The target is a bacterial molybdenum cofactor carrier, or possibly one domain of it. Its site is a patch of loops and neighbouring helical residues, and the binder is a 117-residue nanobody. Nothing here is measured: every structure and outcome is a prediction.

Target sequence: MSTASPVLVGAGALPELVMRDATTALAQQCRRPLLLHATGECPQTVLSETAARPEFVRLSGDAAVLHPSGGSWLEALADWQRPVLLMVNTRPDGGIPGSAAAYNALADRWRVPLIGLVQLGGDWTSADRIRDGLPWCGWIPQPLHPLREQALTAIAQRLLSSATTAGFGSV

Starting nanobody: QLQLVESGGGLVQAGGSLRLSCTASGSTGDMGWFRQGPGKEREFVAYISRSSGSTYYADSVKGRFTISRDNAKNTLYLQMNSLKSEDTAVYYCAALSYSYKPIYVVWGKGTRVTVSS

Predicted complex (target, then binder):
């Protein structure tokens, strides 16, 4: 029995450094290898090659943009029913950008199996995240942040619980 | 290439105060203070977020130390009050560097603080 590991997708085209830092840290916390792919590649090729593998997939670029092969990466992720974790970069002032809600709505529109959203950087305020009304899984603070390991552990534990319930990869 | 230079360390009596400074050669992201006491591993002391200004402290220094930064001067401060002998350590400044690639932590060379009874 095989289960697909999550695809880590930006809410828009995130800065490469932010995406690399967050996805590497999360994969390490979950003790999973990380495969590196980009939205310029053919979705069918990547998704078929990574099907039923334990590795996390980092998808760099904007998954909502029309791909030359037809459709968007989000549509392909939905077609393959690949679990998606949506990475949300905070604004310079620490706030949540509108792309969080917009890409959540896009994932819902295409019926992408969305595990949830992860806040990248900034500070975590539980009351604000509840008020956002979005399916937040947690946050990944910057590398020096004293709560970073605790925050990563919490996301990893939530992903493990979700994987058990949803049937994607176990240890 | 980002460089950090700490200053303000020295010998101080228990109960005294000291102010550490860390000057960066350019703009930084988040910054923090760490310390390494004799025979111990480096430990977290204080952290300040660039974007929000939020501060975080190790439990051992909460209420006694205050971190602050002056972005115009590219300088990080640590005000240390009510010093104890266990605060004796080399204090290191750290900062995130946002070069095009990759995000990495830059460390200063450290400044020594000795608290005598």
């Amino acid at each position: 029995m095989s289960t697909a590991s999550p695809v880590l997708v930006g809410a828009g085209a995130l800065p490469e450094l932010v995406m690399r830092d967050a996805t590497t840290a999360l994969a390490q916390q979950c003790r999973r290898p990380l495969l590196l792919h980009a939205t310029g590649e053919c979705p069918q090729t990547v998704l078929s090659e990574t099907a039923a593998r334990p590795e996390f997939v980092r998808l760099s670029g904007d998954a909502a943009v029309l791909h030359p092969s037809g459709g968007s990466w989000l549509e392909a992720l939905a077609d393959w029913q690949r679990p998606v974790l949506l990475m949300v970069n905070t604004r310079p002032d620490g706030g949540i950008p509108g792309s969080a809600a917009a890409y959540n709505a896009l994932a819902d529109r295409w019926r992408v199996p969305l595990i949830g959203l992860v806040q990248l950087g900034g500070d975590w305020t539980s009351a604000d995240r509840i008020r956002d009304g979005l399916p937040w899984c947690g946050w990944i603070p910057q590398p020096l942040h004293p709560l970073r390991e605790q925050a990563l552990t919490a996301i990893a534990q939530r992903l493990l619980s979700s994987a058990t319930t949803a049937g994607f990869g176990s240890v | 290439q980002l460089q950090l230079v700490e200053s303000g360390g020295g010998l101080v009596q228990a109960g005294g105060s000291l102010r550490l400074s860390c000057t960066a050669s350019g703009s930084t992201g988040d910054m923090g203070w760490f310390r390494q006491g004799p025979g111990k591993e480096r430990e977290f002391v204080a952290y300040i977020s660039r974007s929000s200004g939020s501060t975080y402290y190790a439990d051992s220094v909460k209420g006694r130390f205050t971190i602050s930064r002056d972005n115009a001067k590219n300088t990080l401060y640590l005000q240390m009050n009510s010093l104890k002998s266990e605060d004796t350590a080399v204090y290191y400044c750290a900062a995130l560097s946002y070069s095009y690639k990759p995000i990495y932590v830059v460390w200063g060379k450290g400044t020594r603080v000795t608290v005598s009874s």

Numbering runs sequentially along each chain and follows no antibody scheme. The target offers a loop from Gln142 to Pro146, followed by Leu147 in a helix. Pro92, Asp93, Gly94 and Asp123 also lie in loops, while Leu17, Arg20 and Asp21 are helical.

In the starting design, our first baseline, the binder's Phe34, Tyr47, Ala94, Leu96 and Val105 gather around the target's Leu144. Binder Phe44, Tyr47 and Tyr56 rest against target Pro146. Binder Ser52 and Tyr56 hydrogen-bond to target Asp123, and binder Pro102 lies on target Leu17.

The first candidate is Y100D, and with this edit predicted affinity holds. Tyr100, in the binder's CDR3 loop, only grazes the target's Leu17, and the aspartate finds no lasting partner. The ring apparently contributes little, and the baseline stays as it is.

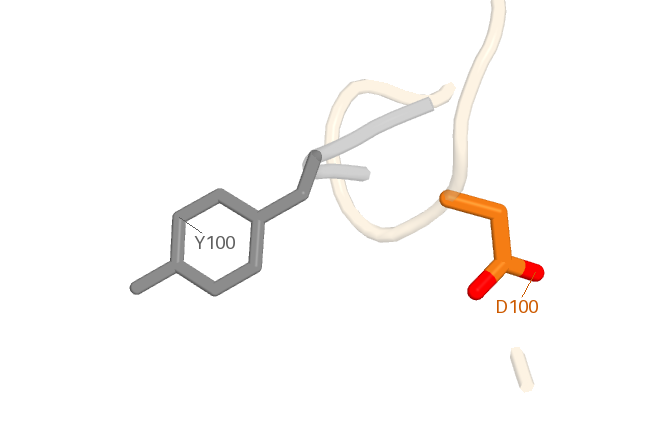
Y100D, with the old binder laid onto the new pose, the old side chain gray and the new one orange; target residues, blue in close-ups, are too distant to appear here. Only one of the repeated predictions is pictured each time, with dashes for its possible hydrogen bonds; the text counts only contacts that most of the models share.

The model says K101D/V105I strengthens the interface with the target. In CDR3, Lys101 merely brushes the target's Leu17, whereas Asp101 settles against it and forms a salt bridge with the target's Arg20. Binder Ile105 presses on target Leu144 as the valine does, with one more carbon to bury. Replacing a positive charge with a negative one near an arginine is a plausible source of the gain, and so is fuller hydrophobic packing, but the two edits arrive together and cannot be credited separately. Both enter the baseline.

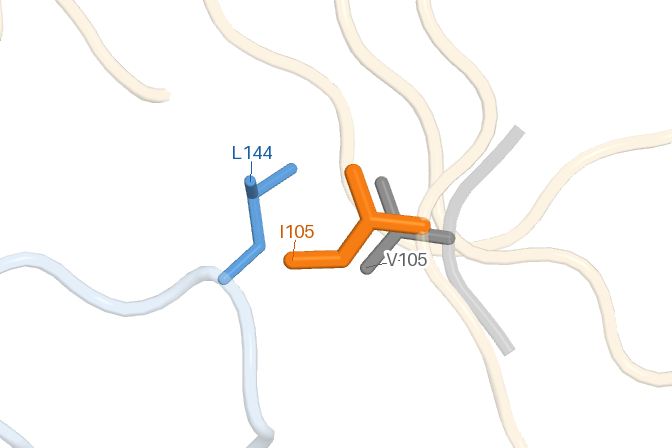
V105I beside the target's Leu144.

Y56A weakens predicted binding. The binder's Tyr56, in the CDR2 region, lies across the target's Pro146 and Leu147, while alanine scarcely reaches Pro146. A methyl group probably cannot cover the nonpolar surface that the ring does, and the baseline keeps its tyrosine.

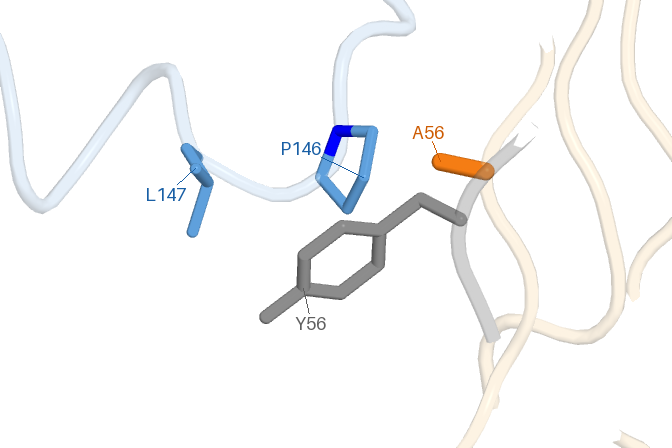
Y56A with the target's Pro146 and Leu147.

In terms of modelled binding, Y47R/S51D is a large step backward from the baseline. The binder's framework residue Tyr47 spans the target's Leu144, His145 and Pro146, and Ser51 in CDR2 lightly touches the target's Pro92. The candidate cannot be placed reliably on the target, so its new contacts are unknown. Putting a charge where a ring covers largely nonpolar surface is a reasonable suspect, although either edit could do the damage. Neither is kept.

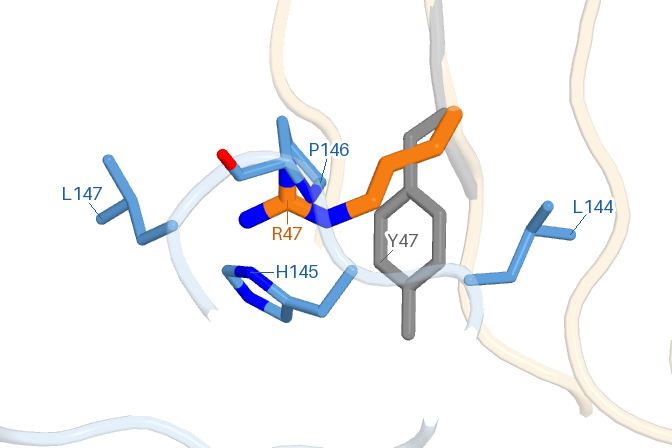
Y47R laid onto the baseline pose, with the target's Leu144, His145, Pro146 and Leu147.

The computed effect of M31F on binding is neutral. Methionine and phenylalanine at this CDR1 position both make only glancing contact with the target's Leu144, so the ring seems to add no useful packing. Elsewhere, binder Tyr56 regains a hydrogen bond to target Asp123 that the current baseline lacks, with no clear benefit. Met31 stays.

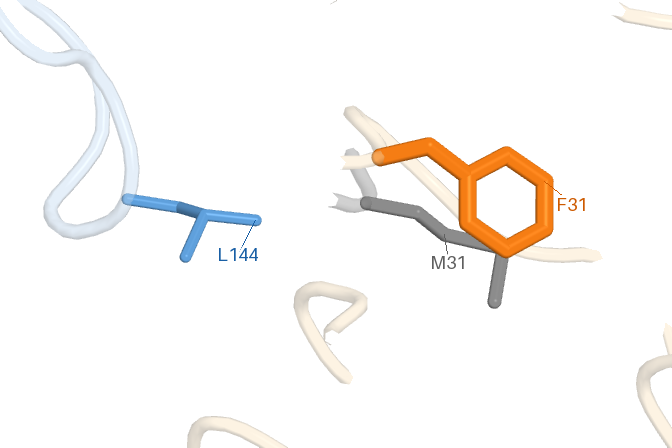
M31F near the target's Leu144.

Within the binder, the D30F change sharply decreases predicted affinity for the target. Asp30, also in CDR1, only skims the target's Gln142 and Leu144, yet with phenylalanine there the model finds no dependable binding arrangement. Such faint contacts do not explain so large a loss. The baseline retains Asp30.

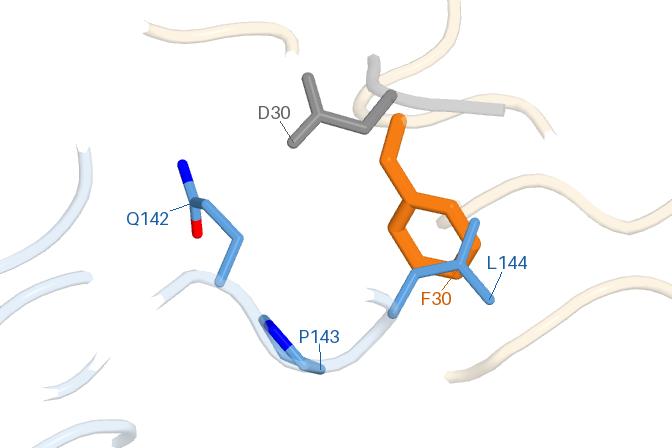
D30F superimposed on the baseline pose, with the target's Gln142, Pro143 and Leu144.

As a result of D30R, expected affinity falls steeply. The aspartate's light contact with the target's Gln142 and Leu144 again gives way to an uncertain complex, and the edit is dropped. Arginine is charged and phenylalanine is hydrophobic, so the common problem may be their bulk or the loss of the aspartate itself.

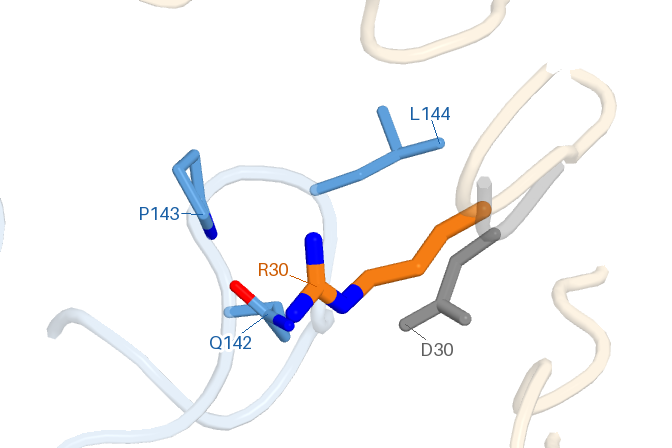
D30R laid onto the baseline pose beside the target's Gln142, Pro143 and Leu144.

According to the model, D30Y/L96V greatly weakens the interface. Besides replacing the binder's Asp30, this candidate shortens Leu96, which lies at the start of CDR3 along the target's Gln142, Pro143 and Leu144. No trustworthy structure shows where the new side chains go. Valine may lose some packing, but the single edits at position 30 suggest that tyrosine alone could account for the result. Neither edit is carried forward.

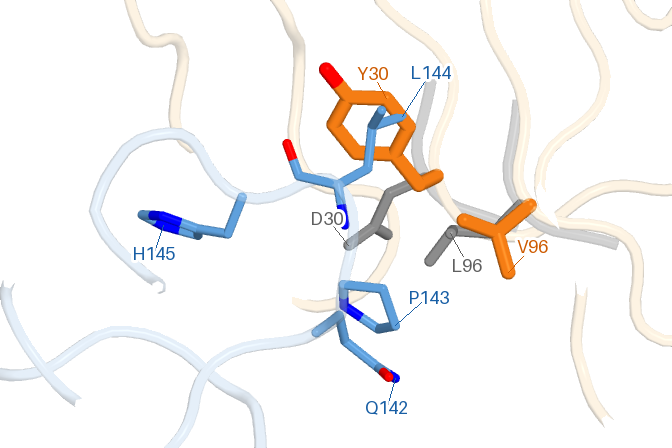
D30Y/L96V placed on the baseline pose, with the target's Gln142, Pro143, Leu144 and His145.

Y100M has no appreciable effect on predicted binding. In the baseline, the binder's Tyr100 has no stable target contact, and methionine just reaches the target's Leu17. The hydrogen bond from binder Tyr56 to target Asp123 reappears too. Since tyrosine, aspartate and methionine fare alike, position 100 probably lies outside the working interface. The baseline is unchanged.

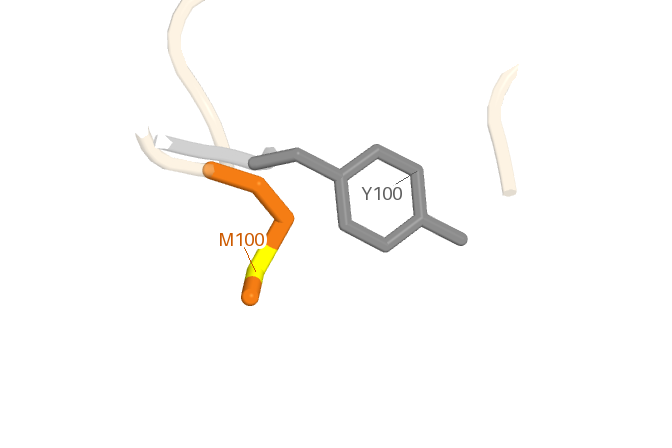
Y100M, with no target residue near enough to draw.

For computed binding, D30T/S54T is a major setback relative to the baseline. Before the edits, binder Asp30 grazes target Gln142 and Leu144, and Ser54 in CDR2 hydrogen-bonds to target Asp123. Afterward, the binder's placement is too uncertain to read. Threonine is small, so if position 30 is responsible, bulk cannot be the whole explanation, and the aspartate may help shape the binder's own loops. S54T preserves a hydroxyl but adds a branch, and it may share the blame. Both edits are set aside.

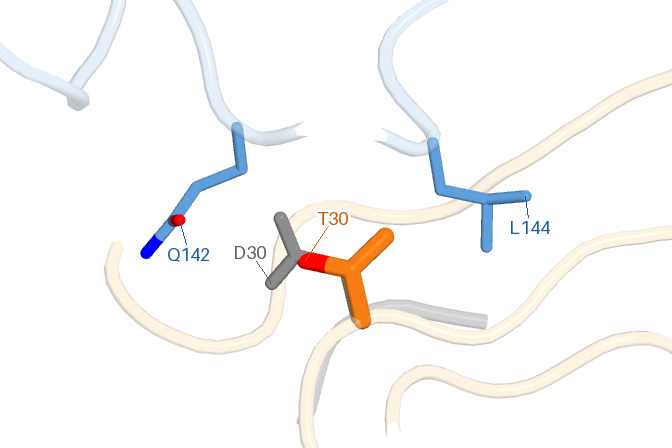
D30T overlaid on the baseline pose, with the target's Gln142 and Leu144.

The predicted effect of Y47D on binding is severely detrimental. The binder loses the ring that covers the target's Leu144, His145 and Pro146, and no convincing complex remains. Aspartate is short and costly to remove from water, which makes it a poor match for this surface. Together with the earlier candidate carrying arginine here, this suggests a need for broad, uncharged packing. Tyr47 stays.

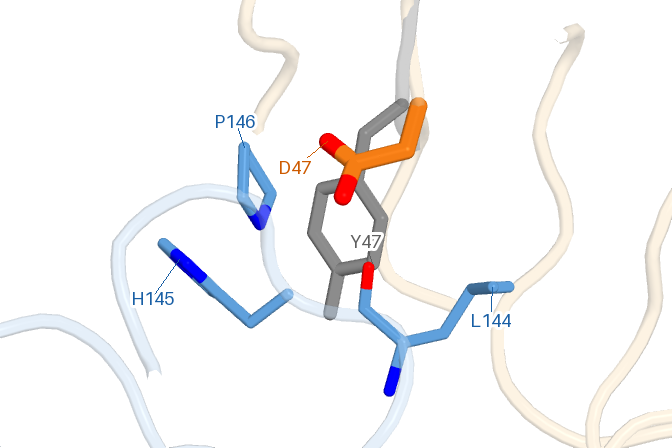
Y47D laid onto the baseline pose, with the target's Leu144, His145 and Pro146.

In the binder, the G32D change greatly lowers modelled affinity for the target. Gly32 sits just within reach of the target's Leu144, and the aspartate variant has no well-defined position on the target. Glycine likely leaves room for that leucine, whereas aspartate would bring both volume and charge into a hydrophobic pocket. The baseline keeps glycine.

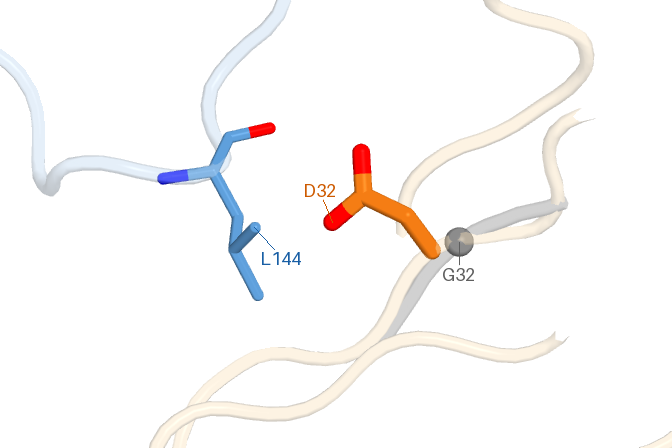
G32D with the target's Leu144.

As a result of S52T, predicted affinity increases. Ser52 in CDR2 hydrogen-bonds to the target's Asp123, and Thr52 keeps that bond while also nestling against the same residue. The extra methyl group appears to improve the fit without sacrificing the hydroxyl that suits a carboxylate. S52T joins the baseline.

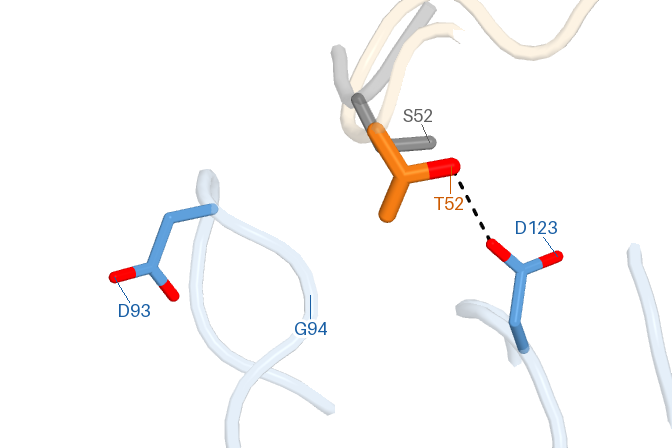
S52T with the target's Asp93, Gly94 and Asp123.

The model says S99D leaves the interface with the target intact. Neither serine nor aspartate at this CDR3 position makes a persistent contact with the target. Negative charge in this loop seems to offer nothing when it lacks a partner, and the edit is not adopted.

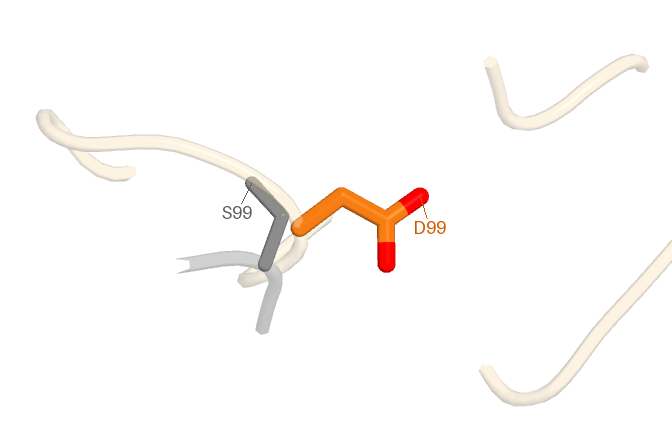
S99D, with no target residue close enough to be shown.

P102D improves predicted binding. By this stage the binder's Pro102 only brushes the target's Leu17, and Asp102 does the same. The difference appears next door, where binder Asp101 gains a backbone hydrogen bond to target Arg20. Proline restricts the backbone, so replacing it may let CDR3 adjust to make that bond, and another negative charge near the arginine may also help. The edit enters the baseline.

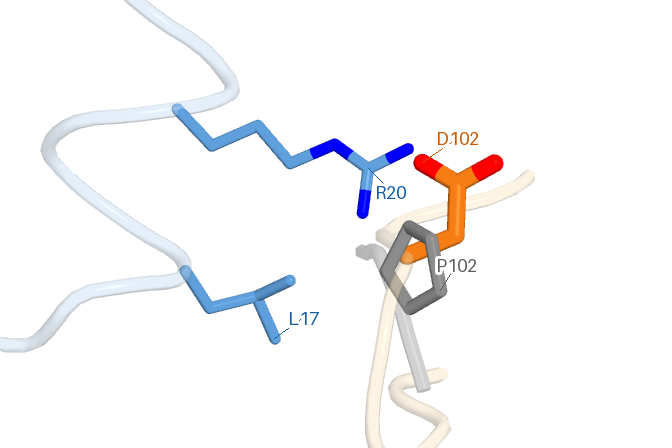
P102D with the target's Leu17 and Arg20.

The best design of the series carries S52T/K101D/P102D/V105I. It is predicted to bind far better than the starting design, and its interface is modelled with confidence.

Final nanobody: QLQLVESGGGLVQAGGSLRLSCTASGSTGDMGWFRQGPGKEREFVAYISRSTGSTYYADSVKGRFTISRDNAKNTLYLQMNSLKSEDTAVYYCAALSYSYDDIYIVWGKGTRVTVSS

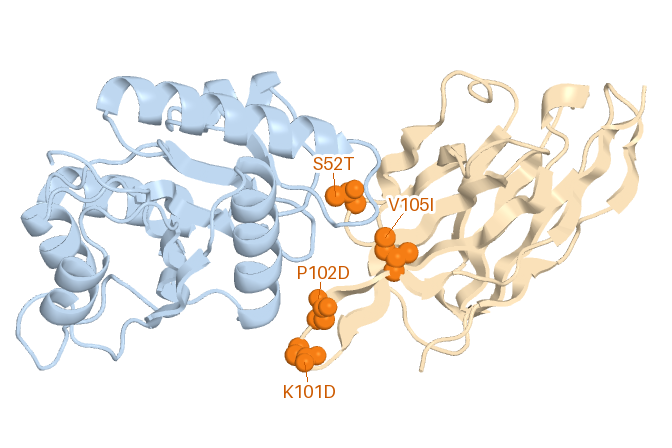
The whole final complex, with the target pale blue, the binder pale orange and the side chains that differ from the start as orange spheres.

For this target, the predictions favor a hydrophobic pocket around its Leu144, built from the binder's Phe34, Tyr47, Ala94, Leu96 and Ile105, with glycine retained at position 32. They also favor aromatic cover over the target's His145, Pro146 and Leu147, shared among binder Phe44, Tyr47 and Tyr56.

Around that core, the preferred design offers hydroxyl groups: binder Thr52 and Ser54 to target Asp123, and binder Tyr98 to target Gln142. Toward the target's helix, the predictions favor aspartates at binder positions 101 and 102, although Asp101 is tested only together with Ile105. In the final model, Asp101 holds target Arg20 through a backbone hydrogen bond rather than the earlier salt bridge, while binder Ile103 rests on target Leu17.

Binder positions 31, 99 and 100 tolerate the substitutions tried. The predictions argue against putting charge at position 32 or 47, trimming Tyr56 to alanine, or replacing Asp30, which matters far more than its faint contact with the target would suggest.